User: What chemical problem does this site pose for a nanobody?

Reply: The target, an Aeromonas primase-helicase zinc-binding domain-containing protein, presents greasy helical side chains bordered by charges and loops. A binder must cover that patch while accommodating its polar rim.

User: The target sequence is: MTMAIKGGASPRFVSDVAAAACGHWPELLAAVGIDTPSRGKHGPCPACGGKDRFRLDDKGGRGTWICSQCGNGDGLDLVCRVFSTPPKEAAELIAPLVGLPAGGLDPIERERIQRQQQARAEQ

The starting nanobody is: DVQLVESGGGLVQPGGSLRLSCAASESISSFKLMAWYRQGPGEQRELVAVIYSSGITVYADSVKGRFTISRDNAKNMVYLLMSNLRPEDTAVYYCNRNNRGPWGQGTQVTVSS

Folding the sequences together gives this model.
Amino acid sequence: MTMAIKGGASPRFVSDVAAAACGHWPELLAAVGIDTPSRGKHGPCPACGGKDRFRLDDKGGRGTWICSQCGNGDGLDLVCRVFSTPPKEAAELIAPLVGLPAGGLDPIERERIQRQQQARAEQ
Amino acid sequence: DVQLVESGGGLVQPGGSLRLSCAASESISSFKLMAWYRQGPGEQRELVAVIYSSGITVYADSVKGRFTISRDNAKNMVYLLMSNLRPEDTAVYYCNRNNRGPWGQGTQVTVSS
């Protein structure tokens, strides 16, 4: 446990959601109604509406993107911009789509999952 | 274009309840999600609640436990049941299927003693 929860979900919640979303961003963005051009192609920006400013690169499965007007970010950053939300609320939109509970994992469940991931990494 | 008409707002005392309604000109069953937003005096519009076509709901922290979003596909309606209202809930409330317009006129909710 690296940080106590203050007024809601912890910073671990956001990172847990980002980790679970890794590799799934095109589908996740579509599921929340964010239309993006095919990976690597320029097209309309879902945040600002610009016609040919946006590209979804999805580098490392993180949902990375660039817009000549809006800047750049990962998949959660795009959700933040499109819905005008803080990162915690953007993660709350994504969490149910990746099978995480709203508000995050409790400490016991998070530790159990980390042990499972460590066991798999021995391969 | 989808036409969205919000209604059900009004003046209510703190602790009171209201149910907002959103009528859509197209079938809401075809939308991936519907949402309520609000904009208080001098503030930016903020997300309040979301309901996915699957029925899954998500709420802003400021309204969790007090507000309930629901949908009725047969009536083509989305609702926001607001309970235990506070003065800071005072705002114009809007429904939308995404963050891009068009926006309706909204419905005013005023919570004041």

How are they judged?

Reply: All structures and binding changes here are computed, not measured. Each trial is compared with the reference, the best design so far, initially the starting nanobody. Numbering runs sequentially along each chain, without an antibody scheme.

User: Is complex formation favoured or disfavoured by Y59→P in CDR2?

Reply: Disfavoured, the prediction says, so the reference stays. Y59 only grazes target E92, yet the variant has no reliable pose. Proline may distort the supporting backbone.

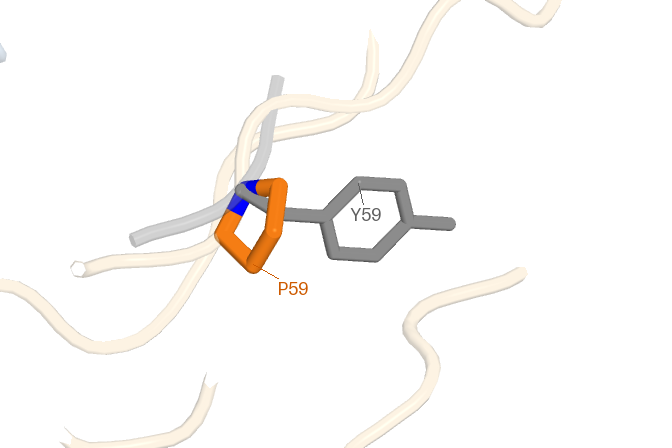
Y59→P, with the old side chain gray and the new orange; target residues, blue in close-ups, are too distant to appear. Here and below, any dashes link polar atoms that lie close in one sampled model; the text goes by what most predictions agree on, which may be fewer bonds.

User: Does L33→S + Y52→I + I56→V tend to improve or spoil binding?

Reply: It is predicted to improve it, and becomes the reference. In CDR1, S33 keeps target F83 but releases V32. In CDR2, I52 still meets target V32 and L97, trading tyrosine's hydrogen bond to the L93 backbone for packing against that residue, while V56 keeps P96. Smaller side chains may seat better, but no substitution can be credited alone.

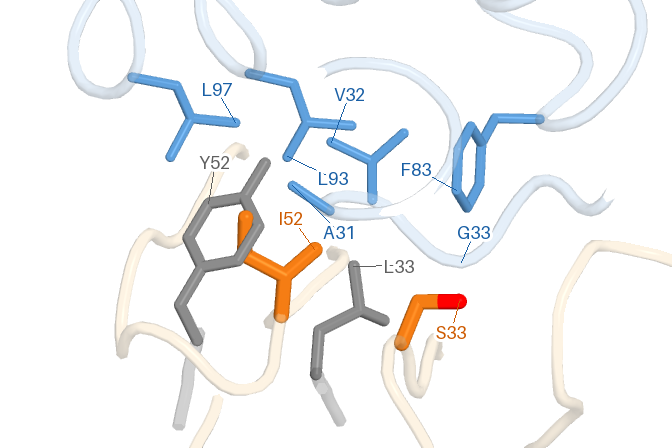
Y52→I and L33→S beside target V32, F83, L93 and L97.

User: Is N98→T in CDR3 an upgrade?

Reply: Yes, a predicted upgrade, and it is carried forward. Asparagine lies against target V82; threonine reaches F83 too. Its methyl group plausibly suits these nonpolar neighbours better than an amide.

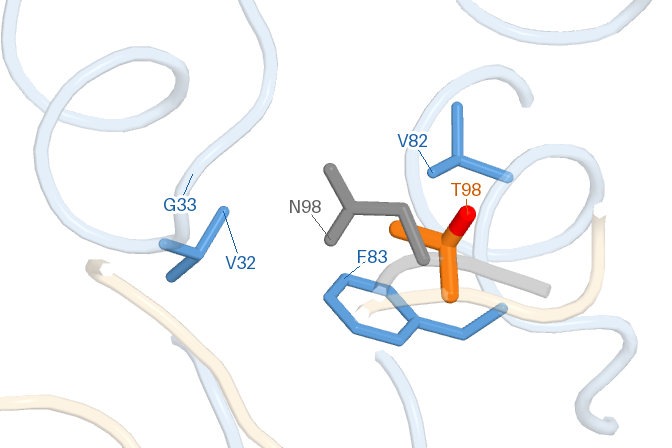
N98→T beside target V82 and F83.

User: Tell me whether T98→L leaves binding better or worse than the reference.

Reply: Far worse, as modelled, so T98 stays. Its fit against target V82 and F83 gives way to an uncertain pose. Leucine is greasier, but probably too bulky here.

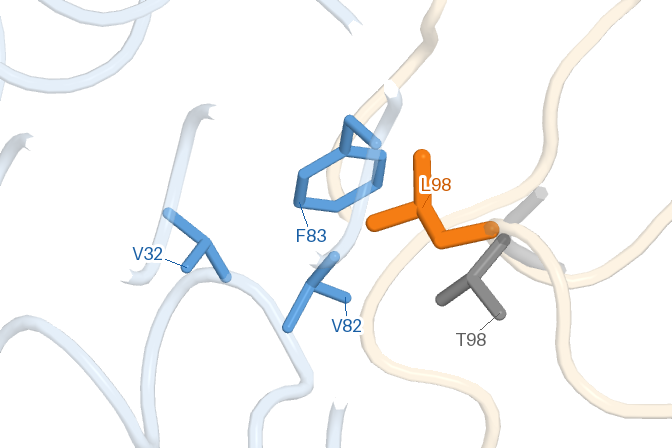
T98→L laid onto the earlier pose, near target V82 and F83.

User: Does S33→A + V50→Y + S54→G reduce binding?

Reply: Yes, sharply in the prediction, so the set is dropped. In the reference, S33 and CDR2's V50 both touch target F83, and S54, also in CDR2, brushes L97. The variant cannot be placed confidently. Tyrosine could crowd F83, though its effect is not isolated.

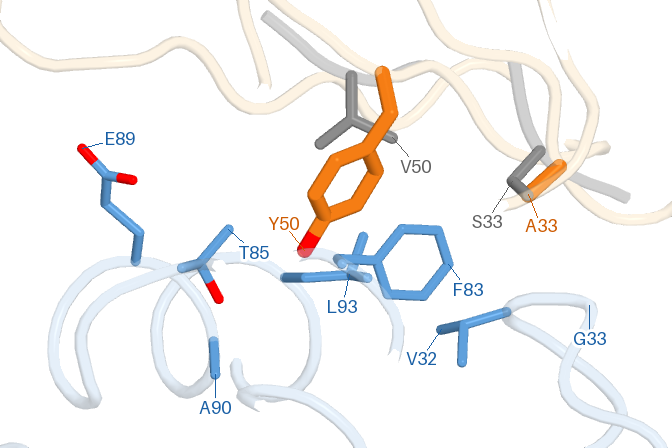
V50→Y and S33→A with target residues including V32, F83 and L93.

User: Does the S54→V + V58→R + N99→M variant represent an improvement?

Reply: No, a large predicted regression, without a dependable pose, so the reference holds. S54 is marginal, but CDR2's V58 rests on target E89, E92 and L93, and CDR3's N99 hydrogen-bonds to target S84 and, backbone to backbone, V82. Arginine may fit poorly despite the nearby acids, and methionine lacks asparagine's polar group. The blame cannot be divided.

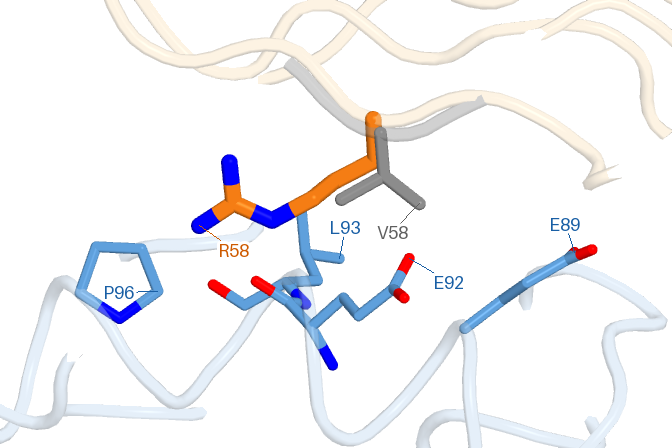
V58→R laid onto the earlier pose, near target E89, E92 and L93.

User: Is complex formation favoured by K32→E + Y59→F + R100→W?

Reply: It is predicted to be strongly disfavoured, and is discarded. CDR1's position 32 still touches target G33, and 59 stays peripheral. In CDR3, W100 keeps target G49, swaps C48 for A47 and hydrogen-bonds to the P46 backbone. Meanwhile T98 loses target V82 and F83, and V56 loses L93, perhaps outweighing the new loop contacts.

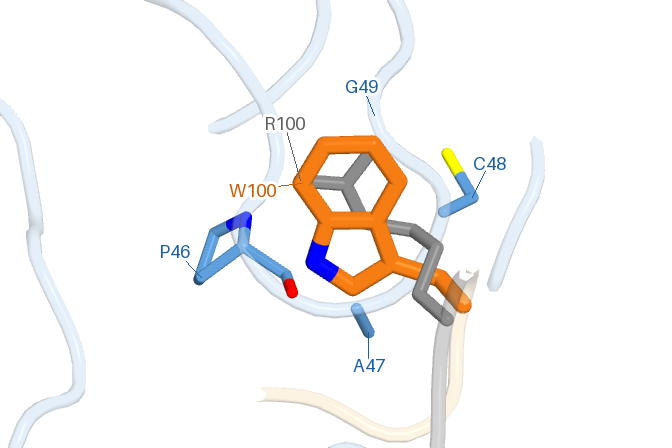
R100→W beside target P46, A47, C48 and G49.

User: Does T57→I in CDR2 tend to help or harm binding?

Reply: Neither, by the prediction, so T57 remains. Neither side chain makes steady target contact, so the added nonpolar surface presumably has nothing to cover.

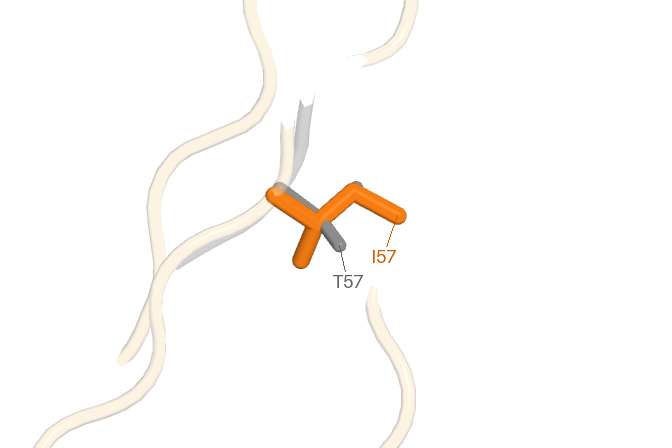
T57→I, with no target residue close enough to draw.

User: Is S54→D an upgrade?

Reply: No, a predicted downgrade, so S54 stays. Both residues barely reach target L97, but binder I52 and V56 now lose target L93. A charge beside this greasy patch may unsettle CDR2.

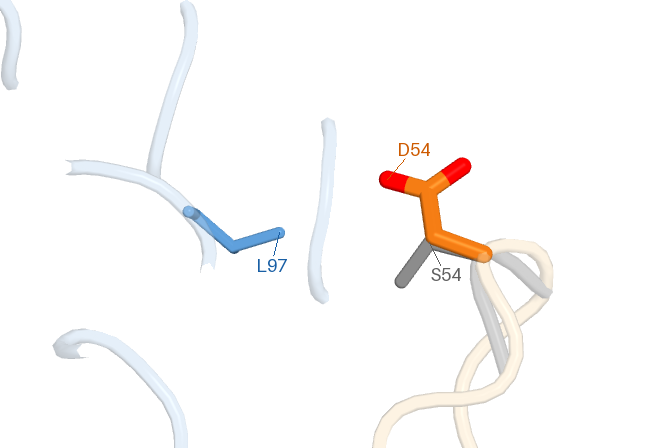
S54→D near target L97.

User: Does V50→L leave binding better or worse?

Reply: Better, as computed, making this the new reference. Valine touches target F83, whereas leucine spans both F83 and L93. Its extra carbon seems to fill a nonpolar gap between them.

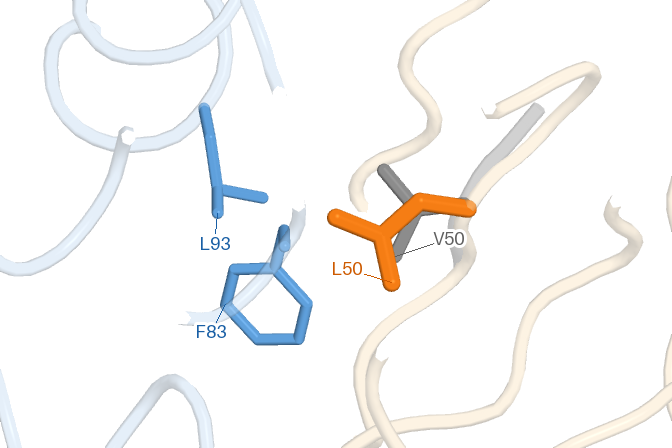
V50→L beside target F83 and L93.

User: Does L50→V + I52→Y + T98→R reduce binding?

Reply: Yes, a steep fall is predicted, leaving the reference unchanged. L50, I52 and T98 together cover target V32, V82, F83, L93 and L97; the variant has no trustworthy pose. Shortening 50 undoes a gain, and arginine probably crowds 98, but the effects are inseparable.

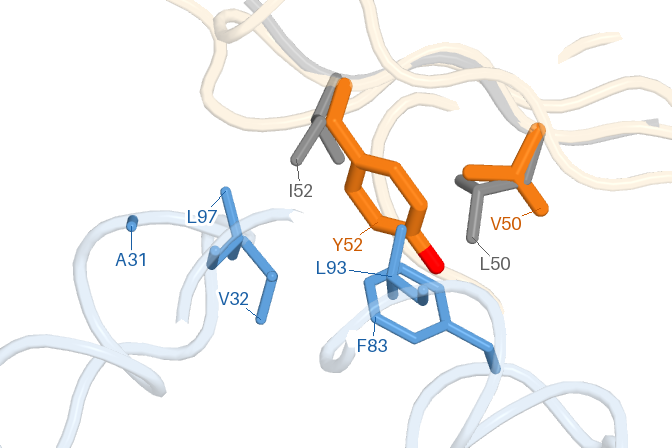
I52→Y and L50→V laid onto the earlier pose, near target V32, F83, L93 and L97.

User: Is R97→K in CDR3 an improvement?

Reply: No, predicted binding is about level, and R97 is retained. Both residues only skim target F83, and lysine preserves a long, positively charged side chain.

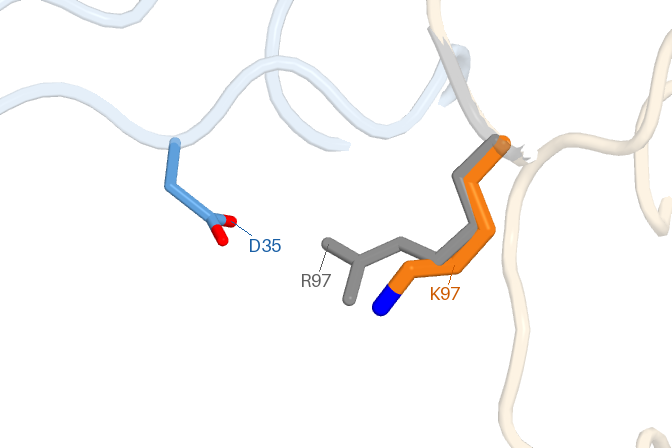
R97→K near target D35.

User: Is complex formation favoured or disfavoured by L50→V + V56→L + Y59→L?

Reply: Strongly disfavoured in the model, so none is kept. V50 loses target L93, L56 retains L93 and P96, and 59 stays marginal. Framework D61 gains a backbone hydrogen bond with target E89 but approaches the like-charged E92. Lost packing and repulsion may both contribute.

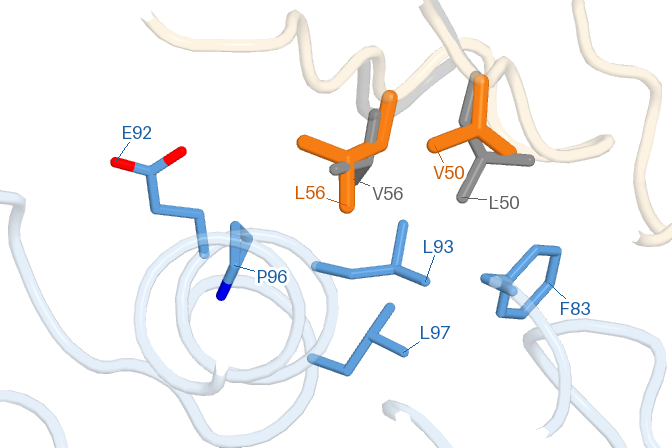
V56→L and L50→V beside target F83, L93 and P96.

User: Does S53→P + Y59→L + T98→N tend to improve or spoil binding?

Reply: It is expected to spoil it badly, so the reference stands. In CDR2, P53 brushes target V32 as well as A31, and L59 remains peripheral. N98 scarcely reaches target V82 and F83, which threonine covers, and V56 loses L93. New hydrogen bonds elsewhere apparently do not compensate.

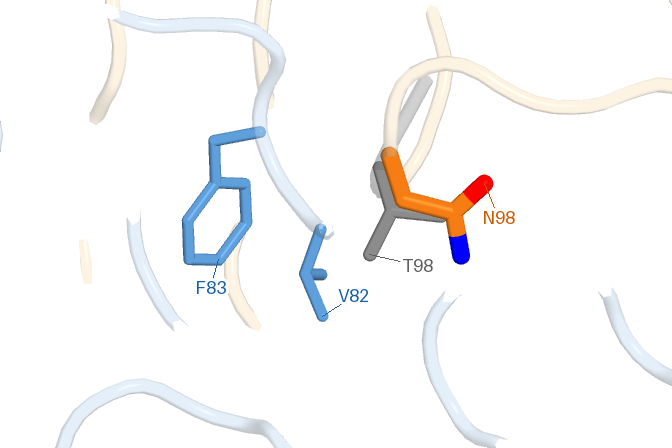
T98→N beside target V82 and F83.

User: Is R97→S an upgrade?

Reply: No, the prediction is a downgrade, and R97 stays. Position 97 still barely meets target F83, but T98 loses V82 and F83, and N99 loses its backbone bond to V82 while gaining a hydrogen bond to S84. Since lysine is tolerated, a long basic residue may hold CDR3 in place.

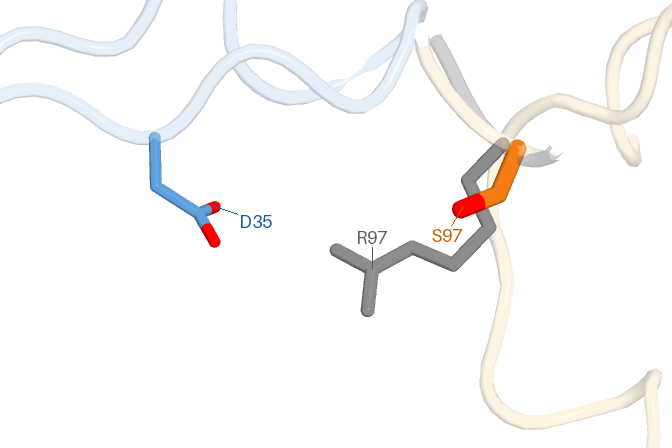
R97→S near target D35.

User: Does S33→L leave binding better or worse than the reference?

Reply: Far worse, by computation, so S33 remains. Serine sits against target F83; leucine yields no convincing pose. It fits in the starting design, so it may now compete for room with residues introduced since, such as L50.

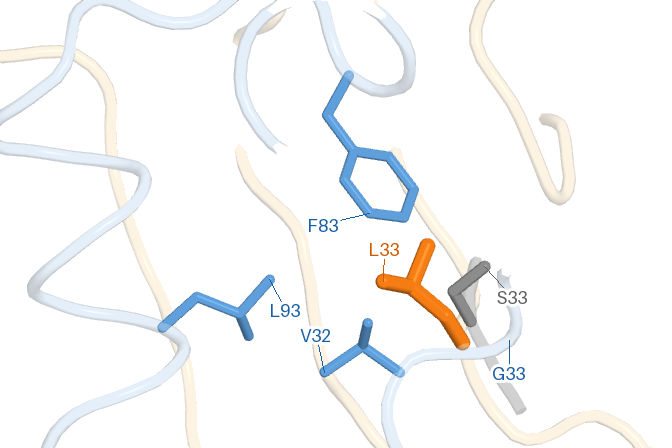
S33→L near target V32, F83 and L93.

User: Does V56→Y reduce binding?

Reply: Yes, it lowers predicted binding and is not kept. Tyrosine retains target P96 but exchanges L93 for L97. The ring may be too large to nestle against L93.

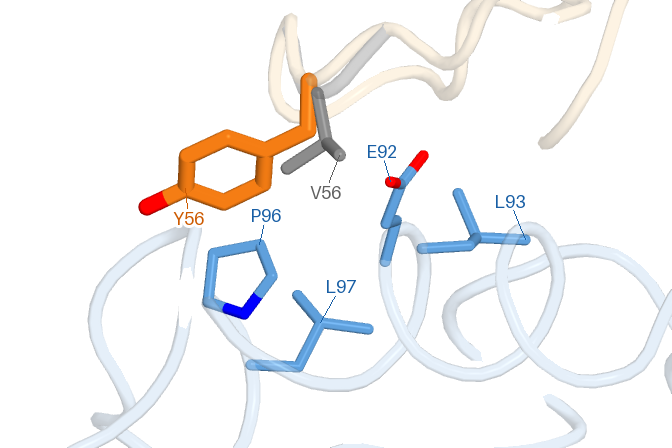
V56→Y beside target L93, P96 and L97.

User: Does V56→I represent an improvement?

Reply: No, modelled binding is about equal, so V56 stays. Isoleucine keeps target L93 and P96 and adds L97, but binder I52 loses L97. The packing seems merely redistributed.

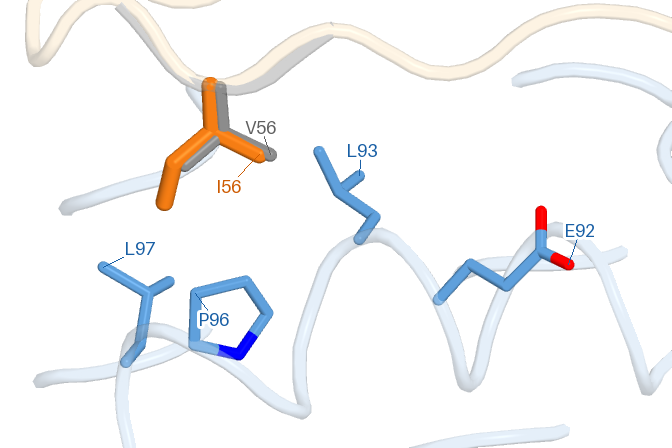
V56→I beside target L93, P96 and L97.

User: Which design is best overall?

Reply: The one carrying L33→S + V50→L + Y52→I + I56→V + N98→T. It is predicted to bind far better than the start, with a confidently modelled interface.

Its sequence is: DVQLVESGGGLVQPGGSLRLSCAASESISSFKSMAWYRQGPGEQRELVALIISSGVTVYADSVKGRFTISRDNAKNMVYLLMSNLRPEDTAVYYCNRTNRGPWGQGTQVTVSS

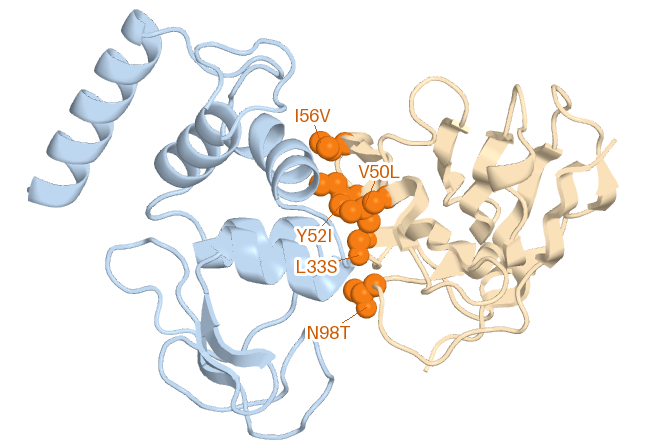
The final complex, with the target pale blue, the binder pale orange and side chains differing from the start as orange spheres.

User: What does this target want from a binder?

Reply: The predictions favor closely sized aliphatic side chains over its nonpolar patch: leucine at 50 bridging target F83 and L93, isoleucine at 52 against V32, L93 and L97, valine or isoleucine at 56 against P96, and valine at 58 beside L93. Near target F83, they favor compact residues, serine at 33 and threonine at 98. The choices at 52 and 58 are never tested alone.

Around the rim, the model has binder Y37, N99 and R100 hydrogen-bonding to the backbone of target F83, V82 and P46 respectively, while binder D61 and K64 form salt bridges with target K88 and E92. Position 97 appears to need arginine or lysine.

The predictions argue against leucine at 33 or 98 in this setting, tyrosine at 56, aspartate at 54, proline at 59 and serine at 97. Even residues that hardly touch the target can matter, probably by positioning those that do.